# Mutating a nanobody against a PTS EIIA type-2 domain

The target was a PTS EIIA type-2 domain-containing protein from Lacticaseibacillus: MLATYTNLNAISTNQDYSTASTALHAAGTLLERGGFSNPAYTDAILDNYQHNGAYFVIAPGIALPHARPIGVLKSGISILTLKTPLDFGNTANGPADLIVALAATGNNDHLALLSQLVTTLSDRWRYQQLVAAESAAALYQLLE

The starting binder was a nanobody (VHH): EVQLVESGGGLVQAGGSLRLSCVASGITSSMDFAAWYRQPPGNERDWVATILLDRPRYADSVKGRFTVSRDNAKNTLYLQMNSLEPEDTATYYCWDAMREIWGQGTLVTVSS

Folding the sequences together gives this model.
Amino acid sequence: MLATYTNLNAISTNQDYSTASTALHAAGTLLERGGFSNPAYTDAILDNYQHNGAYFVIAPGIALPHARPIGVLKSGISILTLKTPLDFGNTANGPADLIVALAATGNNDHLALLSQLVTTLSDRWRYQQLVAAESAAALYQLLE
Amino acid sequence: EVQLVESGGGLVQAGGSLRLSCVASGITSSMDFAAWYRQPPGNERDWVATILLDRPRYADSVKGRFTVSRDNAKNTLYLQMNSLEPEDTATYYCWDAMREIWGQGTLVTVSS
């Protein structure tokens, strides 16, 4: 269950950002507030985007930003939903309004977390429920 | 340390096929989030394909012709390239997204 990999401090709903970098910074900061990472990981996410582009837009509407585990304290996710989908530069998948930042330590929790993410986010109905959630608490209940 | 080594590149005539391999050494877990990129001569590095667990995604330019796959037992990522065109000429790089490690590249030349 994805709820075991996040908490209310790591979830923010219905936000608005003008640039991809500001949204990624916010997603990284949510990981910090959730206790999964420190500021070095947020910097690593932004550096990864600048160097490697938007490969992490894994489906229409869905971005999975991450980086190598510099500043990762424990495996988990932050969840950020946007009022307006944001263009990260992936022409195959288009803009995203569900931003799930991944912090991973590279153990068995890593594989289990990725498997649950893929299963959940491959369901377009589940995606629609997540982006429609009106609060962090409502979104968290959908992950239970 | 972890290294990625691509192989399988070479010279092939248009319409032909090649299979690229990327072997990861120095790791004990699979490449769960990985990609292929290519850099045509004199151009920027372009995304070709991504695989997240068993779910592939392809750039429009290679869709239907290229297939990405992985073999977790061998820590190997594959790119099967069919119906090759001269525009596919490039150095091909594999990339482990979770570790942010690039391979050294393997050159593919497609002659007309």
């Amino acid at each position: 269950m994805l709820a075991t990999y996040t908490n209310l401090n790591a979830i923010s709903t219905n936000q608005d950002y003008s640039t991809a970098s500001t949204a990624l910074h916010a997603a990284g900061t949510l990981l910090e507030r959730g206790g999964f990472s420190n500021p070095a990981y947020t910097d690593a996410i932004l550096d990864n985007y600048q160097h490697n582009g938007a490969y992490f837009v894994i489906a229409p509407g869905i971005a999975l930003p991450h980086a190598r585990p510099i500043g990762v304290l424990k495996s988990g996710i932050s969840i950020l939903t946007l009022k307006t989908p944001l263009d990260f530069g992936n022409t195959a998948n288009g803009p995203a309004d569900l931003i799930v930042a991944l912090a991973a330590t590279g153990n068995n929790d890593h594989l289990a977390l990725l498997s649950q993410l893929v299963t959940t986010l491959s369901d377009r109905w589940r995606y629609q429920q997540l982006v429609a959630a009106e609060s962090a608490a409502a979104l968290y209940q959908l992950l239970e | 340390e972890v290294q990625l080594v691509e192989s399988g590149g070479g010279l092939v005539q248009a319409g032909g096929s090649l299979r690229l391999s990327c072997v990861a050494s120095g790791i004990t877990s699979s490449m769960d989030f990985a990609a292929w990129y290519r850099q045509p001569p004199g151009n920027e590095r372009d995304w070709v394909a991504t695989i997240l667990l068993d779910r592939p995604r392809y750039a429009d330019s290679v869709k239907g012709r290229f297939t990405v796959s992985r073999d977790n037992a061998k820590n190997t990522l594959y790119l099967q390239m069919n119906s090759l065109e001269p525009e596919d000429t490039a150095t091909y790089y594999c990339w482990d997204a979770m570790r942010e490690i690039w391979g050294q590249g393997t050159l593919v030349t497609v002659s007309s």

The site combined a helical face of the target, carrying Leu114, Ser115 and Val118, with loops presenting Tyr55, Ile58, His66 and Arg68. The binder's CDR2 loop laid Leu52 and Leu53 against the helix. Its Phe33, in CDR1, and its Trp95 and Ala97, in CDR3, gathered around target Tyr55, while its Glu100 paired with target Arg68. Numbering runs sequentially along each chain and follows no antibody scheme.

All structures, and whether each change helped or hurt binding, were computed predictions that no experiment checked. Each variant was made from the running best and compared with it.

## The CDR2 leucines and the end of CDR3

The variant F33L+L52F+L53V+R99K was predicted to bind far more weakly than the starting design, which remained the running best. Binder Phe33 had rested against target Tyr55 and His66, and the two leucines had shared target Leu114 and Val118, whereas binder Arg99 had only grazed target Arg68. The variant could not be placed reliably on the target. Every swap preserved broad chemical character, suggesting that shape mattered, but no single mutation could be blamed.

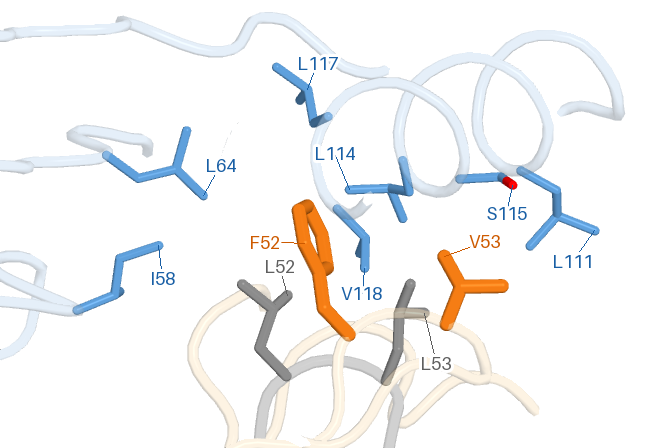
L52F and L53V near target Ile58, Leu114 and Val118, with old side chains in gray, new ones in orange and target residues in blue. Here and below, any dashes link polar atoms that lie close in one sampled model; the text goes by what most predictions agree on, which may be fewer bonds.

E100G was predicted to strengthen binding and became the running best. Binder Glu100 had lain against target Asn48, Ala67 and Arg68, forming a salt bridge with Arg68 and a hydrogen bond to its backbone. Glycine kept only a faint touch on that arginine. Elsewhere, binder Tyr37 settled against target Asn52, and binder Trp47 left target Ala92. These contacts did not readily explain the gain, but the modelled salt bridge was evidently dispensable here.

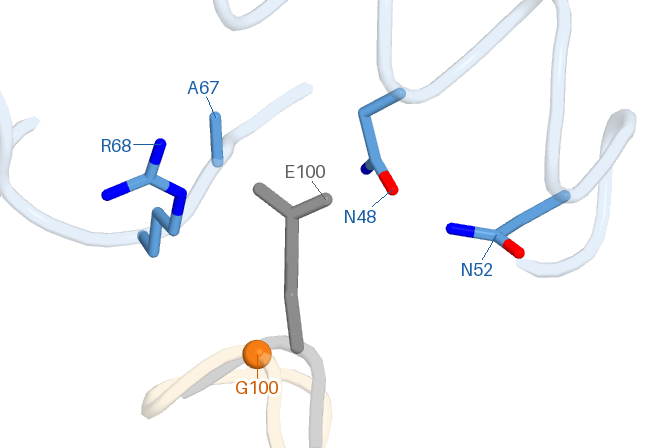
E100G beside target Asn48, Asn52, Ala67 and Arg68.

L53A+Y58V+A59W+R99L scored far below the running best and was dropped. No dependable model of the complex emerged. Of the binder residues replaced, only Leu53 had made substantial contact, with target Leu114, Ser115 and Val118. Trimming it to alanine plausibly uncovered that helical surface, although the other mutations could also have disturbed the nanobody.

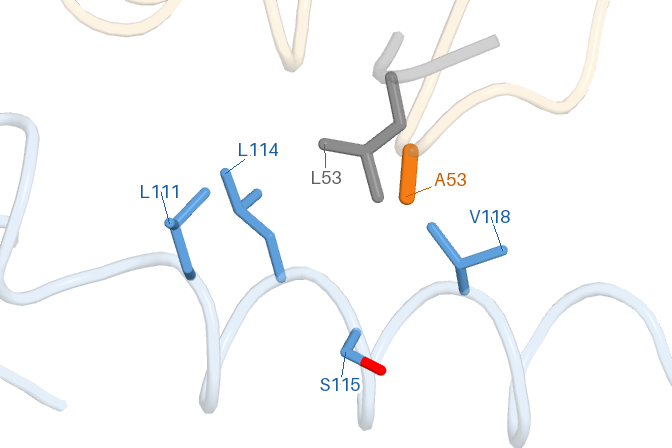
L53A opposite target Leu111, Leu114, Ser115 and Val118.

D32E+L53N+M98L+G100D was predicted to diminish binding greatly. Asparagine put a polar amide where binder Leu53 had met a largely nonpolar surface. Branched leucine replaced the flexible binder Met98, which had fitted against target His66, Leu102 and His110. Binder positions 32 and 100 had been only lightly engaged. With the variant's placement uncertain, these possible costs could not be separated.

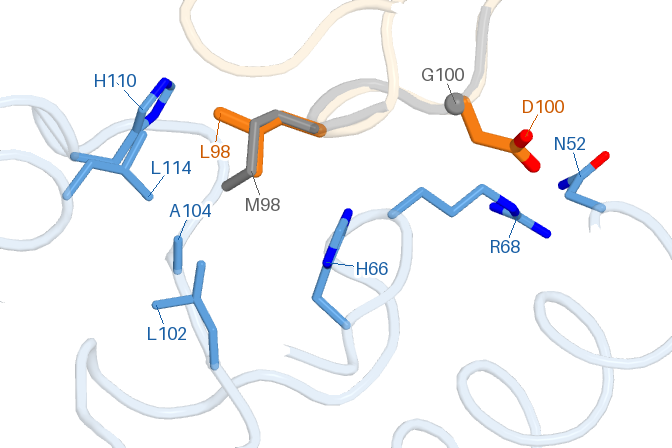
M98L and G100D overlaid on the earlier design's pose, near target His66, Arg68, Leu102 and His110.

## Around target Tyr55 and the helical face

With F33L alone, the nanobody was predicted to bind much more weakly. The ring of binder Phe33 had contacted the rings of target Tyr55 and His66, and the leucine variant found no convincing bound arrangement. Leucine is hydrophobic too, but lacks a broad, flat face, so this position probably depended on aromatic shape and size.

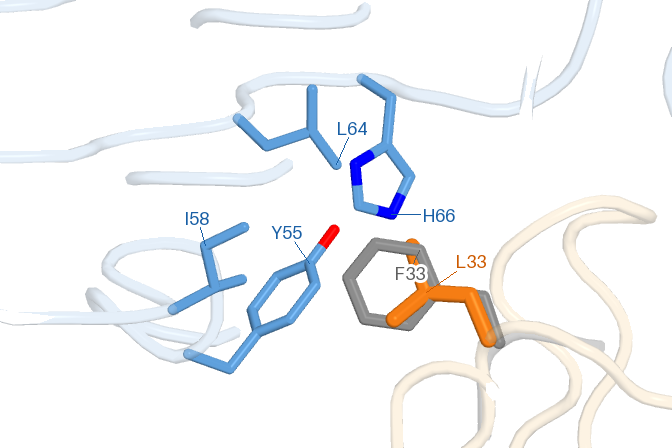
F33L among target Tyr55, Ile58, Leu64 and His66.

L52E was predicted to weaken binding sharply. Binder Leu52 had nestled among target Ile58, Leu114 and Val118, all hydrocarbon side chains. The glutamate's contacts could not be assigned, but a likely cost was stripping water from a charged group in a patch that offered it no partner.

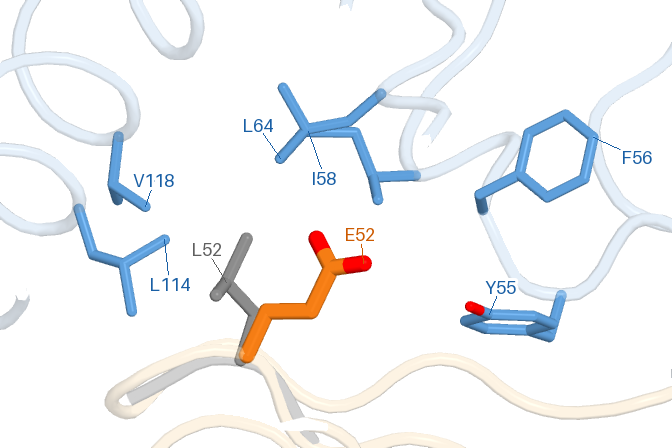
L52E superimposed on the earlier design's pose, near target Ile58, Leu114 and Val118.

The L53T variant scored far below the running best. It yielded no trustworthy complex to compare with the fit of binder Leu53 against target Leu114, Ser115 and Val118. Threonine is shorter, more polar and branched closer to the backbone, so it presumably covered the helix poorly. Changing this leucine was thus enough by itself to cause a large predicted loss.

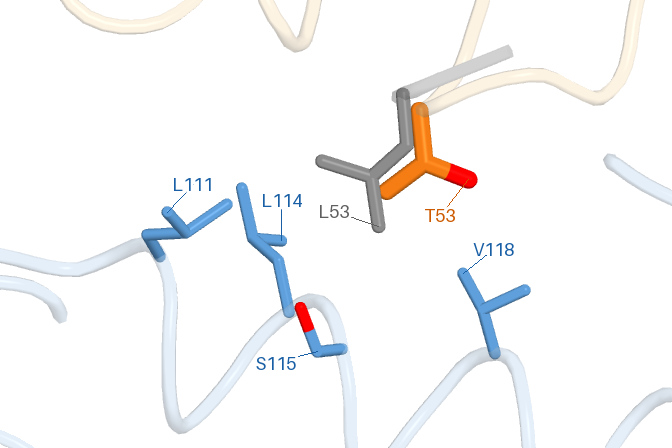
L53T laid onto the earlier design's pose, facing target Leu114, Ser115 and Val118.

W95R was predicted to diminish binding severely. Binder Trp95 had spread its indole ring across target Asn48, Asn52 and Tyr55, and with arginine the binding geometry was unresolved. Although also large, arginine is flexible and charged, and probably could not supply the same rigid surface.

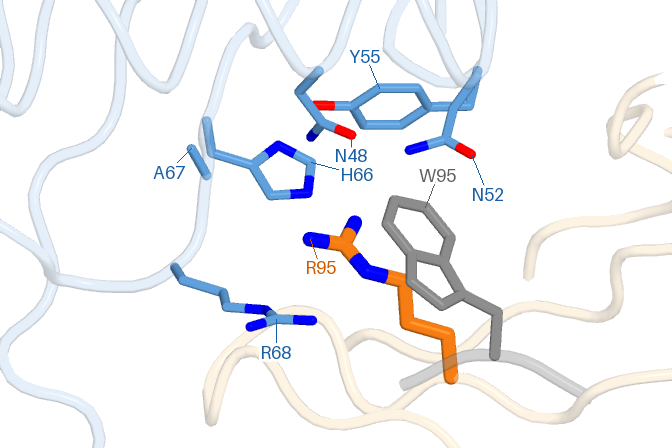
W95R beside target Asn48, Asn52 and Tyr55.

Carrying D32Y, the binder was predicted to bind far more weakly. Its Asp32 had skimmed target His110, Leu111 and Leu114. Tyrosine made firmer contact with Leu111, but binder Arg57 lost its packing against target Ile58. The bulky ring may have shifted the nanobody, gaining a local contact at the expense of the wider fit.

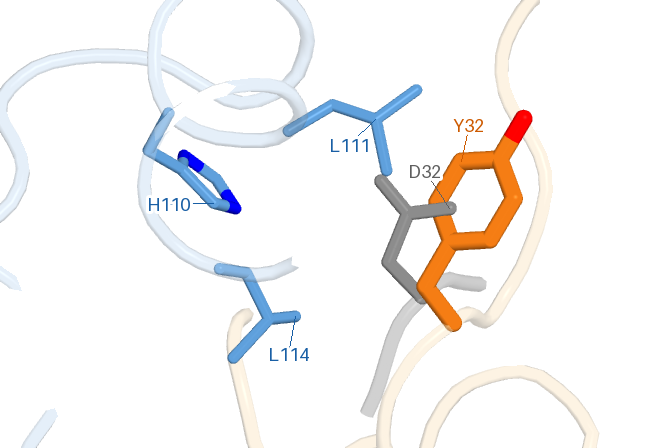
D32Y next to target His110, Leu111 and Leu114.

T50Y scored far below the running best. Binder Thr50 had only brushed target Tyr55, and the variant could not be positioned with confidence. Light contact need not mean spare room, and tyrosine may have crowded either the target loop or neighbouring binder side chains.

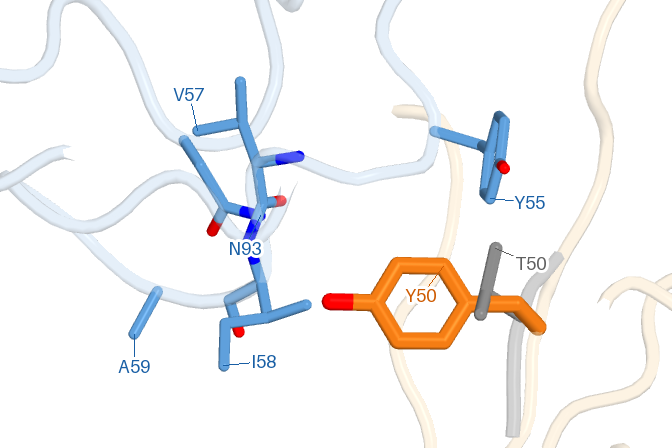
T50Y overlaid on the earlier design's pose, near target Tyr55, Val57, Ile58 and Asn93.

Together, L53Y+A97D were predicted to weaken binding greatly. A large ring replaced binder Leu53 at the target helix, and a carboxylate replaced the methyl group that binder Ala97 had held against target Tyr55. Crowding and charge burial were both plausible, but no reliable structure emerged and either mutation might have sufficed.

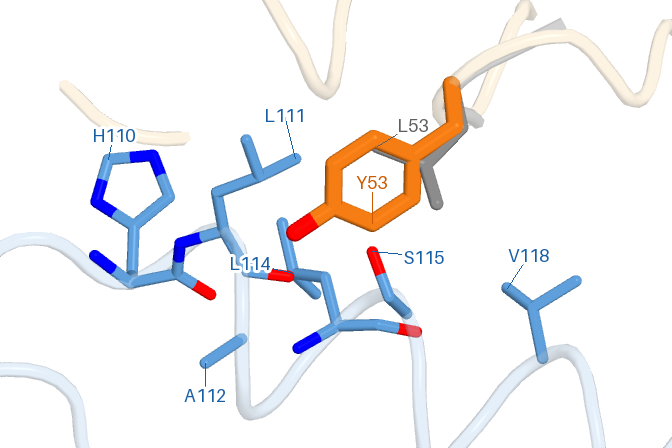
L53Y placed on the earlier design's pose, beside target Leu111, Leu114, Ser115 and Val118.

The F33I+L53A variant was predicted to bind much more weakly, leaving the E100G design as the running best. It removed both the binder's ring at target Tyr55 and His66 and most of a side chain at the target helix. Its bound orientation was uncertain, but the loss agreed with the single mutations at both positions.

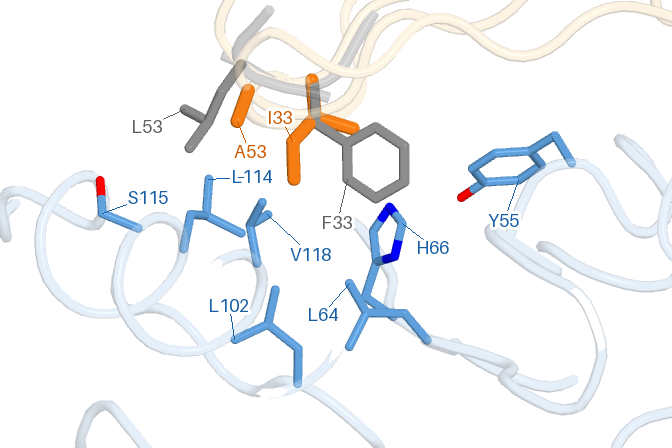
F33I and L53A on the earlier design's pose, with target Tyr55, His66, Leu114 and Val118.

## The target loops around Ile58 and Arg68

R55L+R57N was predicted to boost binding greatly, and both mutations joined E100G in the running best. Binder Arg55 had touched target Val118 and hydrogen-bonded to target Ser122; leucine instead leaned on target Ile58. Binder Asn57 preserved the arginine's packing against Ile58 and its hydrogen bond to that residue's backbone, and added a hydrogen bond to target Asn93. Meanwhile, binder Ala97 exchanged contact with target Tyr55 for a backbone hydrogen bond to target His66.

Leucine plausibly suited the nonpolar patch, while the short amide could satisfy nearby polar groups with less flexibility to lose than arginine. Neither mutation was tried alone, so the credit belonged to the pair.

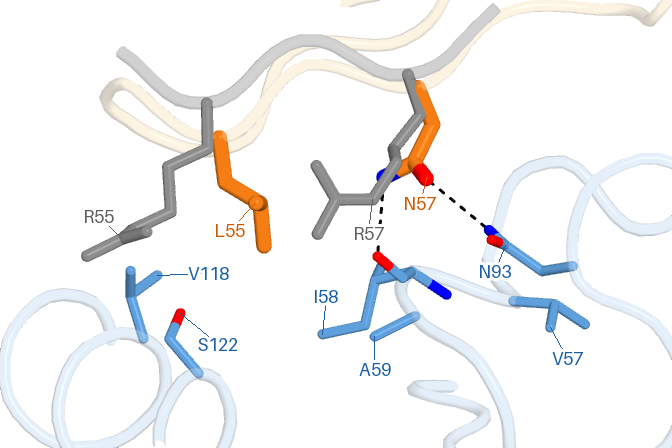
R55L and R57N near target Ile58, Asn93, Val118 and Ser122.

S29G+S30G+F33W+G100E scored above the running best, and all four mutations were carried forward. Binder Trp33 retained the phenylalanine's contacts with target Tyr55, Leu64 and His66 and also reached target Phe56. Binder Glu100 restored its original interactions, including the salt bridge to target Arg68. Binder Gly29 gave up a hydrogen bond to target Asn108, and position 30 made no lasting contact either way.

Elsewhere, binder Leu55 gained target Val118, and binder Ala97 traded its hydrogen bond back for contact with target Tyr55. The larger aromatic ring offered an appealing explanation, but its effect was not isolated. Nor did this show that glutamate helped, since removing it had earlier been favorable.

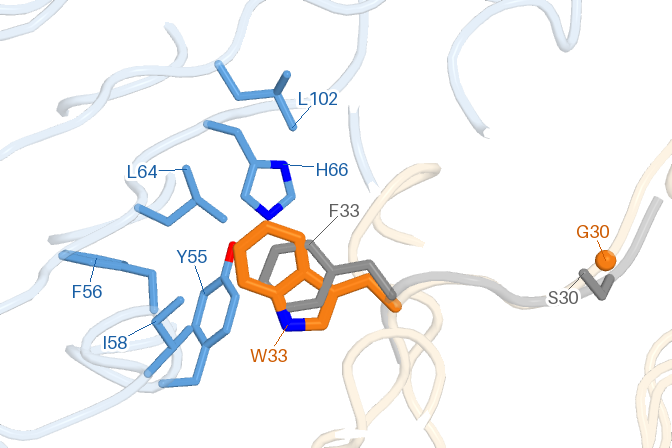
F33W and S30G, with target Tyr55, Phe56, Leu64 and His66.

N57K+W95L was predicted to diminish binding steeply and was not kept. Binder Lys57 only grazed target Ile58 and Ala59, losing the asparagine's hydrogen bonds. Binder Leu95 still met target Tyr55 but no longer target Asn52. Hydrogen bonds from binder Asp32 to target His110 and from binder Tyr37 to the target Asn52 backbone also vanished. New contacts, including binder Trp33 with target Ile58, apparently could not compensate, though each mutation's share remained unknown.

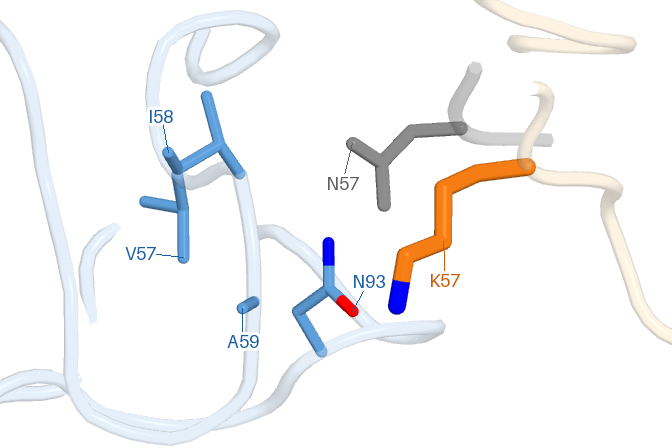
N57K beside target Val57, Ile58, Ala59 and Asn93.

R99W left predicted binding essentially unchanged, so the running best kept its arginine. Binder Arg99 had made only glancing contact with target Arg68 and Asn108. Tryptophan lay against target Pro69 and Gly106, but binder Met98 lost contact with target Leu102, and the two effects may have cancelled.

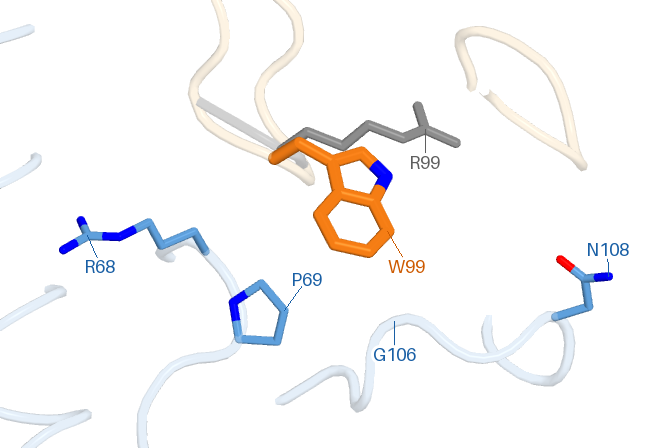
R99W near target Arg68, Pro69, Gly106 and Asn108.

## The whole interface

The best design overall carried S29G+S30G+F33W+R55L+R57N, with position 100 back at its original glutamate. It was predicted to bind far more tightly than the starting nanobody, through a confidently modelled interface.

Its sequence was: EVQLVESGGGLVQAGGSLRLSCVASGITGGMDWAAWYRQPPGNERDWVATILLDLPNYADSVKGRFTVSRDNAKNTLYLQMNSLEPEDTATYYCWDAMREIWGQGTLVTVSS

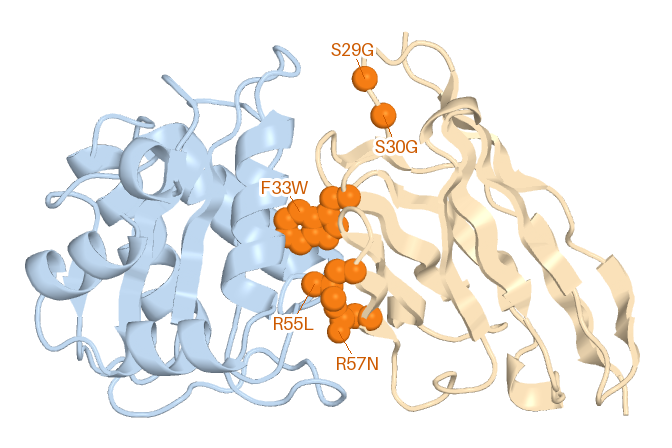
The final complex, with the target in pale blue, the binder in pale orange and side chains that differ from the start as orange spheres.

The predictions favored aromatic side chains around target Tyr55: tryptophan or phenylalanine at binder position 33 and tryptophan at 95, with a small alanine retained at 97. Across target Ile58, Leu114 and Val118, they favored leucines at binder positions 52 and 53, together with the pairing of Leu55 and Asn57, the latter hydrogen-bonding to the target Ile58 backbone and to target Asn93. Binder Met98 covered target Leu102 and His110, and binder Thr28, Asp32, Tyr37 and Asp60 supplied further hydrogen bonds. Binder positions 99 and 100 appeared more tolerant, and the salt bridge to target Arg68 was optional.

The changes to avoid, according to the predictions, were removing the rings at binder positions 33 or 95, putting a charged or polar group in place of the leucines at 52 or 53, and introducing a bulky tyrosine at the lightly engaged positions 32 or 50.